The starting design is an antibody Fv whose heavy and light chains both rest on a largely helical surface of an acyl carrier protein from Bacillus. All structures and binding changes here are computational predictions, not experimental observations.

Target sequence: MSETISKKVRLIISDVAEMEIEQIDFNSDLIDDLGIDSMMTLEIVTELERTFHIKLEEEELQDITDVNSVIEVVSKKIK

Starting design: VH: EVKLLESGPGLVQPSQTLSLTCTVSGFSISKSAMSWVRQPPGKGLEWIAAISGKGNTFYNSALKSRLSINRDTSKSQVFLKMNSLQTEDTAIYFCTRLNLFTQRAYWGPGTMVTVSS VL: DIQMTQSPPSLSASLGDKVTITCQASQDVIILLAWYQQKPGKAPRQLIRYASDLTLGTPSRFSGSGSGRDFSFSISNVASEDIASYYCLQNASGYTFGAGTKLEIK

A model of the two together, with the target as the first chain:
């Protein structure tokens, strides 16, 4: 996995959650630890698709739980 | 395939405590939020409680003082308890799963609870 | 808390009609609005998510539209199997169902 992908994902999440990037651990649960709600999920997905020029399918989105799972989904889609 | 199945006592008396179980398969409740929704006979749907993948609990504010939601992740089960039952608590109780990233919802068939003397 | 105002509370339609149901949210829910069908004695079935996206297996004669606070759900070419109650659900902040619309076929 590129550290660039990981950093861009954490930056997107930090921006949407209005948190410092240092508060965004790889094992942070998006909902329970970072307080991501349904509106924020729309923003995150939109920014991921725009930033990485990808389209995320339901099968990929369904498994997202923590920051690592986001990085994994994006990484698979790019390669 | 995602499957949800509710089980409960059927008939209970006023003032007793309701205990419901939702048994799931096809996904991990340690990674997904689960909710309870009820529907009184001839009336609409009312969301009542939820538990997150990490075990954080959420309750309908009107019912919060009487509700407890818990789970056993190793058995893939979610539990709802409701204290101080009244006849107005007569309803079909559904467990449901809503994925926040896909907005896809799954429902159990529901279990009827009648609160009557 | 977000309130959902659904209308009408009931509809009577002939086969082949087009019917429309509306939901209005007390606050902006963007597109976090779903439509459910519930046949008598059955669990609700999600027909539409994200205001307009049909779930797998939902016939194309069902449609949804809207964003923000005002949402519509339509059934074109109403069929006998459409006898059901229909509910909107917002989950932008908590979960709130509309009061429901009962559809009867003449």
């Amino acid at each position: 996995m590129s550290e660039t992908i990981s950093k861009k994902v954490r930056l997107i999440i930090s921006d949407v959650a209005e948190m410092e990037i240092e508060q965004i651990d790889f094992n942070s649960d998006l909902i329970d630890d970072l307080g991501i709600d349904s509106m924020m999920t729309l923003e995150i997905v939109t920014e991921l698709e725009r930033t990485f020029h990808i389209k995320l399918e339901e099968e990929e989105l369904q498994d997202i739980t923590d920051v690592n799972s986001v990085i994994e989904v994006v990484s698979k889609k790019i390669k | 395939e995602v499957k949800l199945l509710e089980s409960g006592p059927g008939l209970v008396q006023p003032s007793q405590t309701l205990s419901l179980t939702c048994t799931v398969s096809g996904f991990s409740i340690s990674k997904s939020a689960m909710s309870w929704v009820r529907q009184p006979p001839g009336k609409g749907l009312e969301w009542i409680a939820a538990i997150s993948g990490k075990g954080n609990t959420f309750y309908n504010s009107a019912l919060k003082s009487r509700l407890s939601i818990n789970r056993d992740t190793s058995k893939s089960q979610v539990f709802l308890k409701m204290n101080s039952l009244q006849t107005e608590d007569t309803a079909i109780y559904f467990c449901t799963r809503l994925n926040l990233f896909t907005q896809r919802a799954y429902w159990g068939p529901g279990t009827m609870v009648t609160v009557s003397s | 808390d977000i309130q959902m105002t659904q209308s009408p509370p009931s509809l009577s339609a002939s086969l082949g009609d087009k019917v429309t149901i509306t939901c209005q949210a007390s606050q902006d829910v963007i597109i976090l609005l779903a439509w459910y069908q519930q046949k008598p004695g059955k669990a609700p079935r999600q027909l539409i998510r994200y205001a307009s996206d049909l779930t797998l297996g939902t016939p194309s004669r069902f449609s949804g539209s809207g964003s923000g606070r005002d949402f519509s759900f339509s059934i074109s070419n109403v069929a006998s199997e459409d006898i059901a109650s229909y509910y909107c659900l917002q989950n932008a902040s908590g979960y709130t169902f509309g009061a429901g619309t009962k559809l009867e076929i003449k």

Numbering runs sequentially along each chain. At the center, heavy Phe101 of CDR-H3 nestles among target Leu30, Thr41, Val45, Leu61 and Ile64. CDR-H2 faces the acidic target residues Asp29, Asp32 and Asp33, while heavy Arg104 and light Arg49 form salt bridges with target Glu58. The light-chain loops cover target Ser38, Met39 and Leu42.

Each design is built on the reference, the best so far, and compared with it. The starting design is the first reference.

## Design 1: heavy 30

Problem: What does heavy p.Ser30Arg do in CDR-H1?

Solution: Predicted binding is weaker, so the reference stays. The serine has no stable target contact, and the arginine variant cannot be placed with confidence. A positive charge might seem suited to an acidic target, but the contacts leave this setback unexplained.

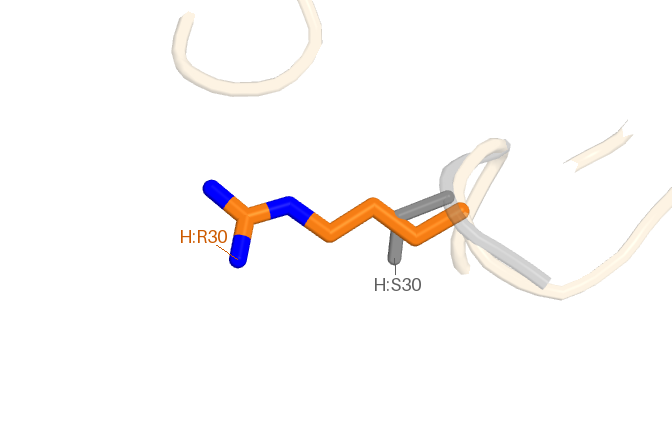
Heavy p.Ser30Arg overlaid on the reference pose, with the old side chain gray, the new one orange and no target residue (blue in these close-ups) near enough to draw. Only one of the repeated predictions is pictured each time, with dashes for its possible hydrogen bonds; some don't hold up in repeat predictions, and the text doesn't count them.

## Design 2: heavy 100 and 101

Problem: How does CDR-H3 respond to heavy p.Leu100Ile/p.Phe101Asp?

Solution: The pair is expected to reduce affinity sharply and is dropped. In the reference, heavy Leu100 lies against target Ile31 and hydrogen-bonds through its backbone to target Thr41, while heavy Phe101 fills the mostly nonpolar pocket. No reliable pose emerges for the variant. Burying a carboxylate is probably costly, though the two replacements cannot be separated.

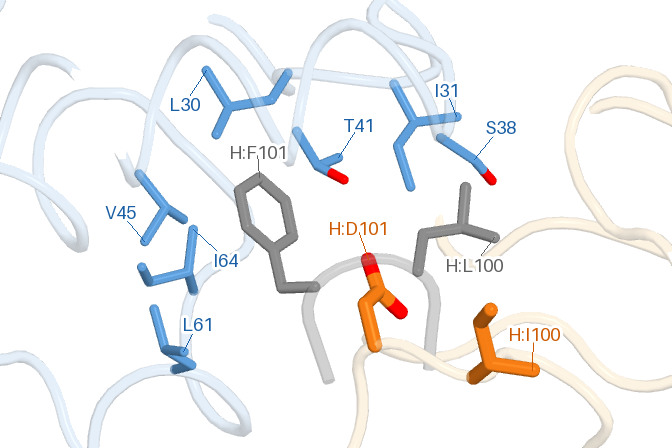
Heavy p.Leu100Ile/p.Phe101Asp overlaid on the reference pose, near target Leu30, Ile31, Thr41, Val45, Leu61 and Ile64.

## Design 3: heavy 99

Problem: What follows from heavy p.Asn99His in CDR-H3?

Solution: Predicted binding is much weaker, and the reference is unchanged. The asparagine hydrogen-bonds to the backbone of target Gln62. Histidine can also donate a hydrogen bond, but this complex is too uncertain to show whether it does, or why it suffers.

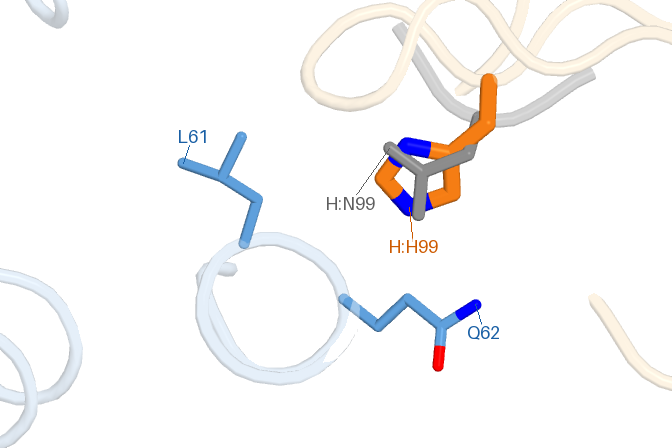
Heavy p.Asn99His beside target Leu61 and Gln62.

## Design 4: heavy 101

Problem: What is the effect of one added hydroxyl, in heavy p.Phe101Tyr?

Solution: A large loss of affinity is predicted, so phenylalanine stays. Its ring contacts target Leu30, Val45, Leu61 and Ile64, whereas the tyrosine variant has no dependable pose. The pocket plausibly lacks room or a partner for a polar group, which would also fit the aspartate result.

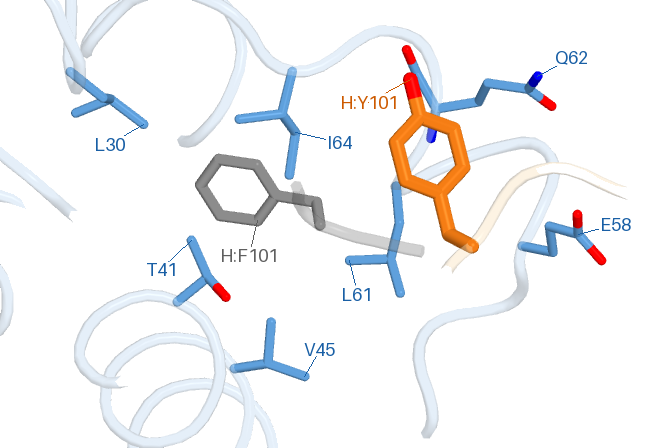
Heavy p.Phe101Tyr overlaid on the reference pose, among target Leu30, Thr41, Val45, Leu61 and Ile64.

## Design 5: heavy 55

Problem: How does heavy p.Gly55Arg fare in CDR-H2?

Solution: Predicted binding is stronger, and this becomes the reference. Neither the glycine nor the arginine holds a steady target contact, so the effect is probably indirect. Heavy Arg71, in the framework, gains a salt bridge to target Asp32, heavy Leu100 reaches target Asp37, and light Ile30 reaches target Leu42. Meanwhile, target Asp32 loses hydrogen bonds from heavy Ser52 and the heavy Lys54 backbone, and heavy Asn99 loses its bond to target Gln62.

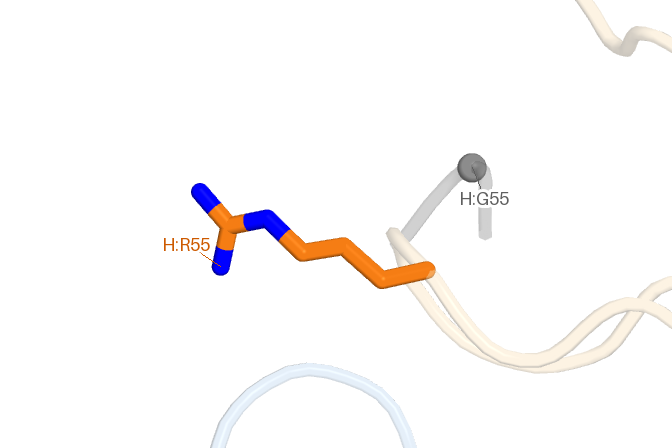
Heavy p.Gly55Arg with the previous binder overlaid on the new pose, and no target residue close enough to draw.

## Design 6: heavy 30 and 101

Problem: On this reference, what comes of heavy p.Ser30Thr/p.Phe101Tyr?

Solution: Expected affinity falls steeply, and the pair is set aside. Heavy Ser30 only grazes target Asp29, Ile31 and Asp32, while heavy Phe101 occupies the pocket. The variant's placement is uncertain. Tyrosine is the likelier cause, given design 4.

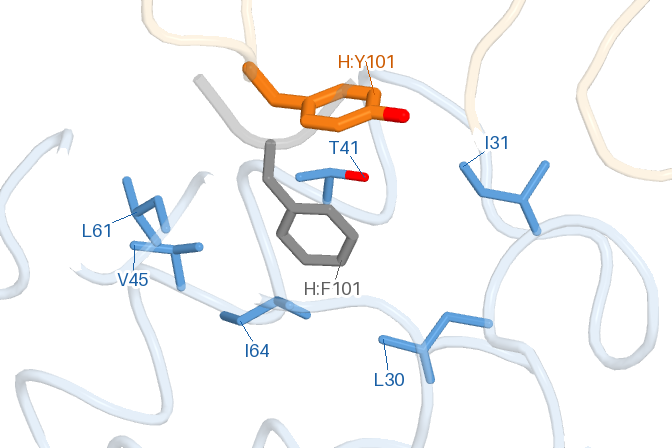
Heavy p.Phe101Tyr overlaid on the reference pose, near target Leu30, Ile31, Thr41, Val45, Leu61 and Ile64.

## Design 7: heavy 53 and light 30

Problem: What happens with heavy p.Gly53Ser / light p.Ile30Asp, in CDR-H2 and CDR-L1?

Solution: Predicted binding is far weaker, so neither is kept. Heavy Ser53 hydrogen-bonds to target Asp32, which the glycine only brushed, but the heavy Arg71 salt bridge disappears. Light Asp30 still touches target Met39 and Leu42, putting a charge where isoleucine offered a nonpolar surface. Either replacement could be responsible.

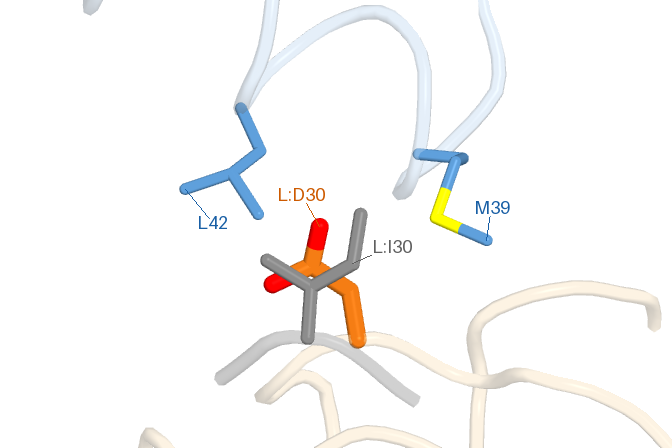
Light p.Ile30Asp beside target Met39 and Leu42.

## Design 8: heavy 53 and light 32

Problem: And heavy p.Gly53Asn / light p.Leu32Phe, in the same loops?

Solution: These are expected to reduce affinity greatly and are discarded. Heavy Asn53 adds a hydrogen bond to target Asp29, and light Phe32 meets target Ser38, Met39 and Leu42 as the leucine did. However, heavy Arg71 leaves target Asp32, heavy Lys31 leaves target Thr65, and heavy Gln103 loses a hydrogen bond to target Ser38. Either larger side chain may shift the fit.

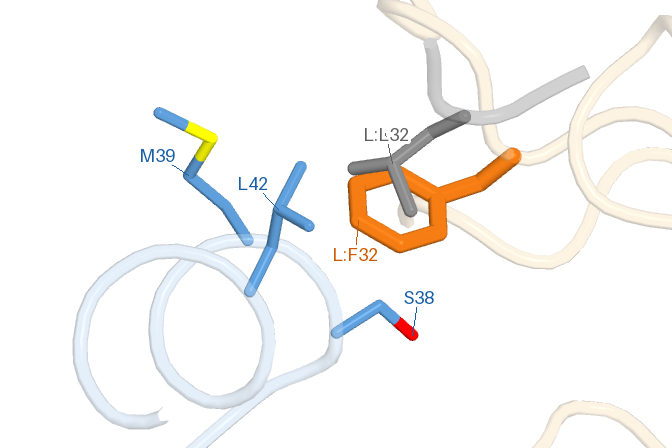
Light p.Leu32Phe beside target Ser38, Met39 and Leu42.

## Design 9: heavy 32

Problem: What does heavy p.Ser32Pro bring to CDR-H1?

Solution: Much weaker binding is predicted, and the reference stands. The serine skims target Ile31, while the proline makes no lasting contact. Heavy Phe101 loses target Leu61, perhaps because proline's constrained backbone disturbs neighboring loops. As in designs 7 and 8, target Asp32 regains its bonds to heavy Ser52 and Lys54 but loses heavy Arg71, suggesting that the salt-bridged arrangement is preferable.

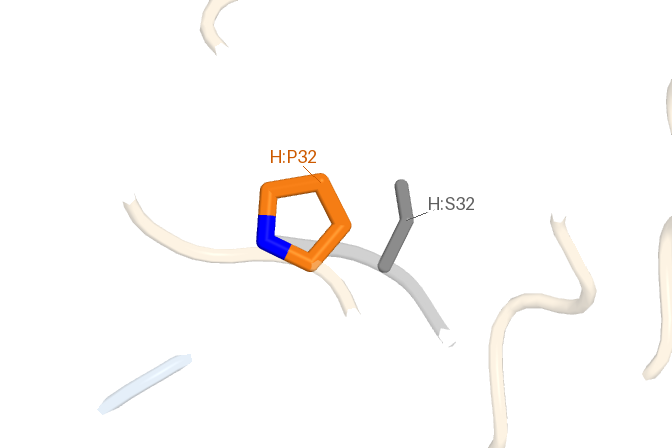
Heavy p.Ser32Pro with the reference binder overlaid on the new pose, and no target residue within drawing range.

## Design 10: heavy 52 and 102

Problem: How does heavy p.Ser52Glu/p.Thr102Val, in CDR-H2 and CDR-H3, compare?

Solution: Predicted binding is much weaker, so both are left behind. Heavy Ser52 lightly touches target Ile31, and heavy Thr102 sits against target Glu58, Leu61 and Gln62. The variant yields no trustworthy pose. Glutamate may be repelled by the target's aspartates, and valine lacks threonine's hydroxyl, but neither effect is isolated.

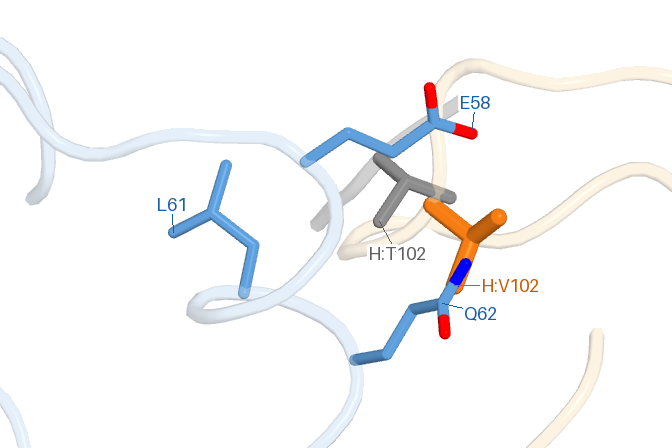
Heavy p.Thr102Val beside target Glu58, Leu61 and Gln62.

## Design 11: heavy 30 and 99

Problem: What results from combining heavy p.Ser30Thr/p.Asn99His?

Solution: Together they are expected to enhance affinity, giving a new reference. Heavy Thr30 presses against target Asp32, which serine only grazed. Heavy His99 lies against target Gln62 and hydrogen-bonds to its backbone, where asparagine had retained only a faint contact. Heavy Lys31 gains a salt bridge to target Asp29, and heavy Phe101 regains target Val45.

The same histidine fared badly in design 3, so its value apparently depends on heavy Thr30, heavy Arg55 or both. Neither new replacement can take sole credit.

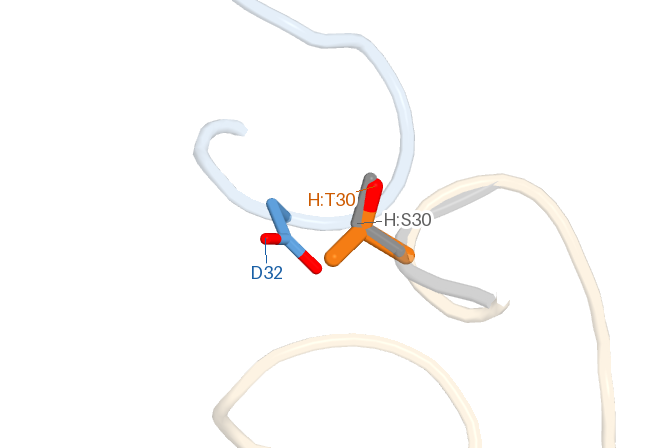
Heavy p.Ser30Thr beside target Asp32.

## Design 12: light 30 and 55

Problem: What do light p.Ile30Val/p.Thr55Val do in CDR-L1 and CDR-L2?

Solution: Predicted binding is stronger, and both carry forward. Light Val30 keeps isoleucine's nonpolar contacts with target Met39 and Leu42, while light position 55 has no steady contact before or after. Heavy Arg104 now packs against target Glu58, and light Tyr50 leaves target Leu42. These shifts do not clearly explain the gain or assign it to either valine.

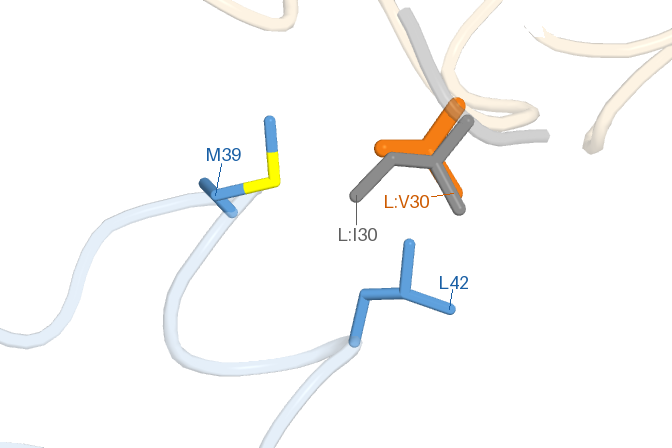
Light p.Ile30Val beside target Met39 and Leu42.

## Design 13: heavy 102

Problem: Where does heavy p.Thr102Asn lead?

Solution: It is expected to reduce affinity severely and is not adopted. Threonine fits against target Glu58, Leu61 and Gln62, but the asparagine variant's pose is unresolved. With design 10, this suggests the site wants both threonine's branched shape and its hydroxyl, although valine was never tested alone.

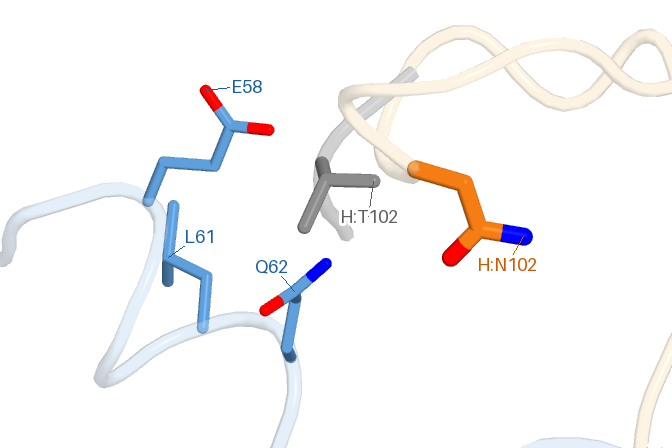
Heavy p.Thr102Asn overlaid on the reference pose, near target Glu58, Leu61 and Gln62.

## Design 14: light 91

Problem: What difference does light p.Asn91Gly make in CDR-L3?

Solution: Predicted binding is weaker, so asparagine remains. It hydrogen-bonds to target Ser38, which glycine scarcely reaches, and losing that amide probably loosens the fit. Heavy Lys54 also loses its salt bridge to target Asp33, and heavy Arg104 its packing against target Glu58.

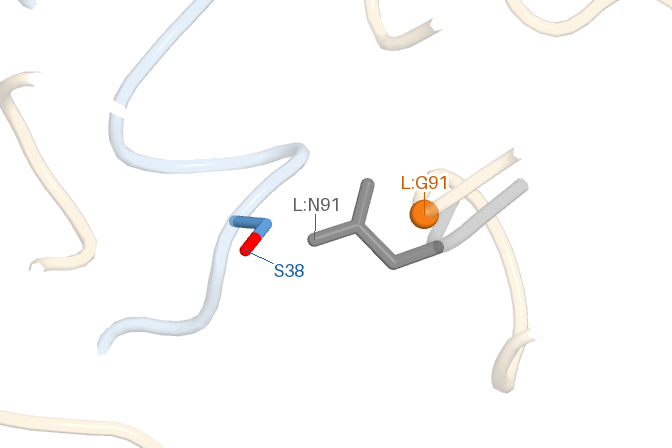
Light p.Asn91Gly beside target Ser38.

## Design 15: heavy 99

Problem: What happens when one ring replaces another, in heavy p.His99Phe?

Solution: A steep drop in affinity is predicted, and histidine stays. It rests against target Gln62, whereas the phenylalanine variant cannot be positioned reliably. The larger, nonpolar ring may be a poor match for this polar neighbor.

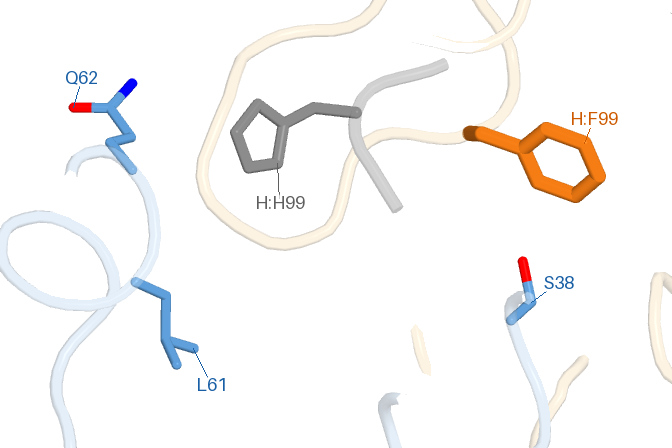
Heavy p.His99Phe overlaid on the reference pose, near target Ser38, Leu61 and Gln62.

## What the target wants

The best overall is design 12, carrying heavy p.Ser30Thr/p.Gly55Arg/p.Asn99His and light p.Ile30Val/p.Thr55Val. Its interface is modelled with confidence, and its predicted binding is far stronger than the starting design's.

Final design: VH: EVKLLESGPGLVQPSQTLSLTCTVSGFSITKSAMSWVRQPPGKGLEWIAAISGKRNTFYNSALKSRLSINRDTSKSQVFLKMNSLQTEDTAIYFCTRLHLFTQRAYWGPGTMVTVSS VL: DIQMTQSPPSLSASLGDKVTITCQASQDVVILLAWYQQKPGKAPRQLIRYASDLVLGTPSRFSGSGSGRDFSFSISNVASEDIASYYCLQNASGYTFGAGTKLEIK

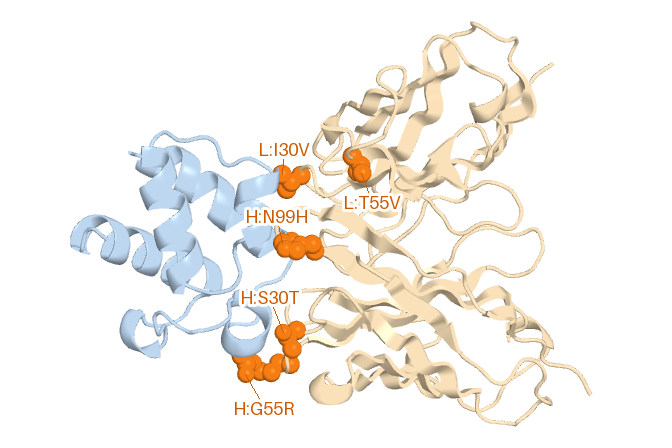
The final complex, with the target pale blue, the binder pale orange and side chains that differ from the start as orange spheres.

The predictions favor a nonpolar center: heavy Phe101 in the pocket, flanked by heavy Leu100 and Thr102, with aliphatic side chains at light 30, 31 and 32 covering the patch around target Met39 and Leu42.

Around it, they favor positive partners for the acidic rim. Heavy Lys31, Arg71 and Lys54 meet target Asp29, Asp32 and Asp33 respectively, and heavy Arg104 and light Arg49 meet target Glu58. Light Asn91 and heavy Gln103 supply amides for target Ser38. Heavy Thr30 and His99 are favored together, with heavy Arg55 present.

They disfavor polar groups at heavy 101, phenylalanine at heavy 99, asparagine at heavy 102, proline at heavy 32, arginine at heavy 30 and glycine at light 91. Added acidic residues and side chains at heavy 53 also look unpromising, though they were tested only in pairs.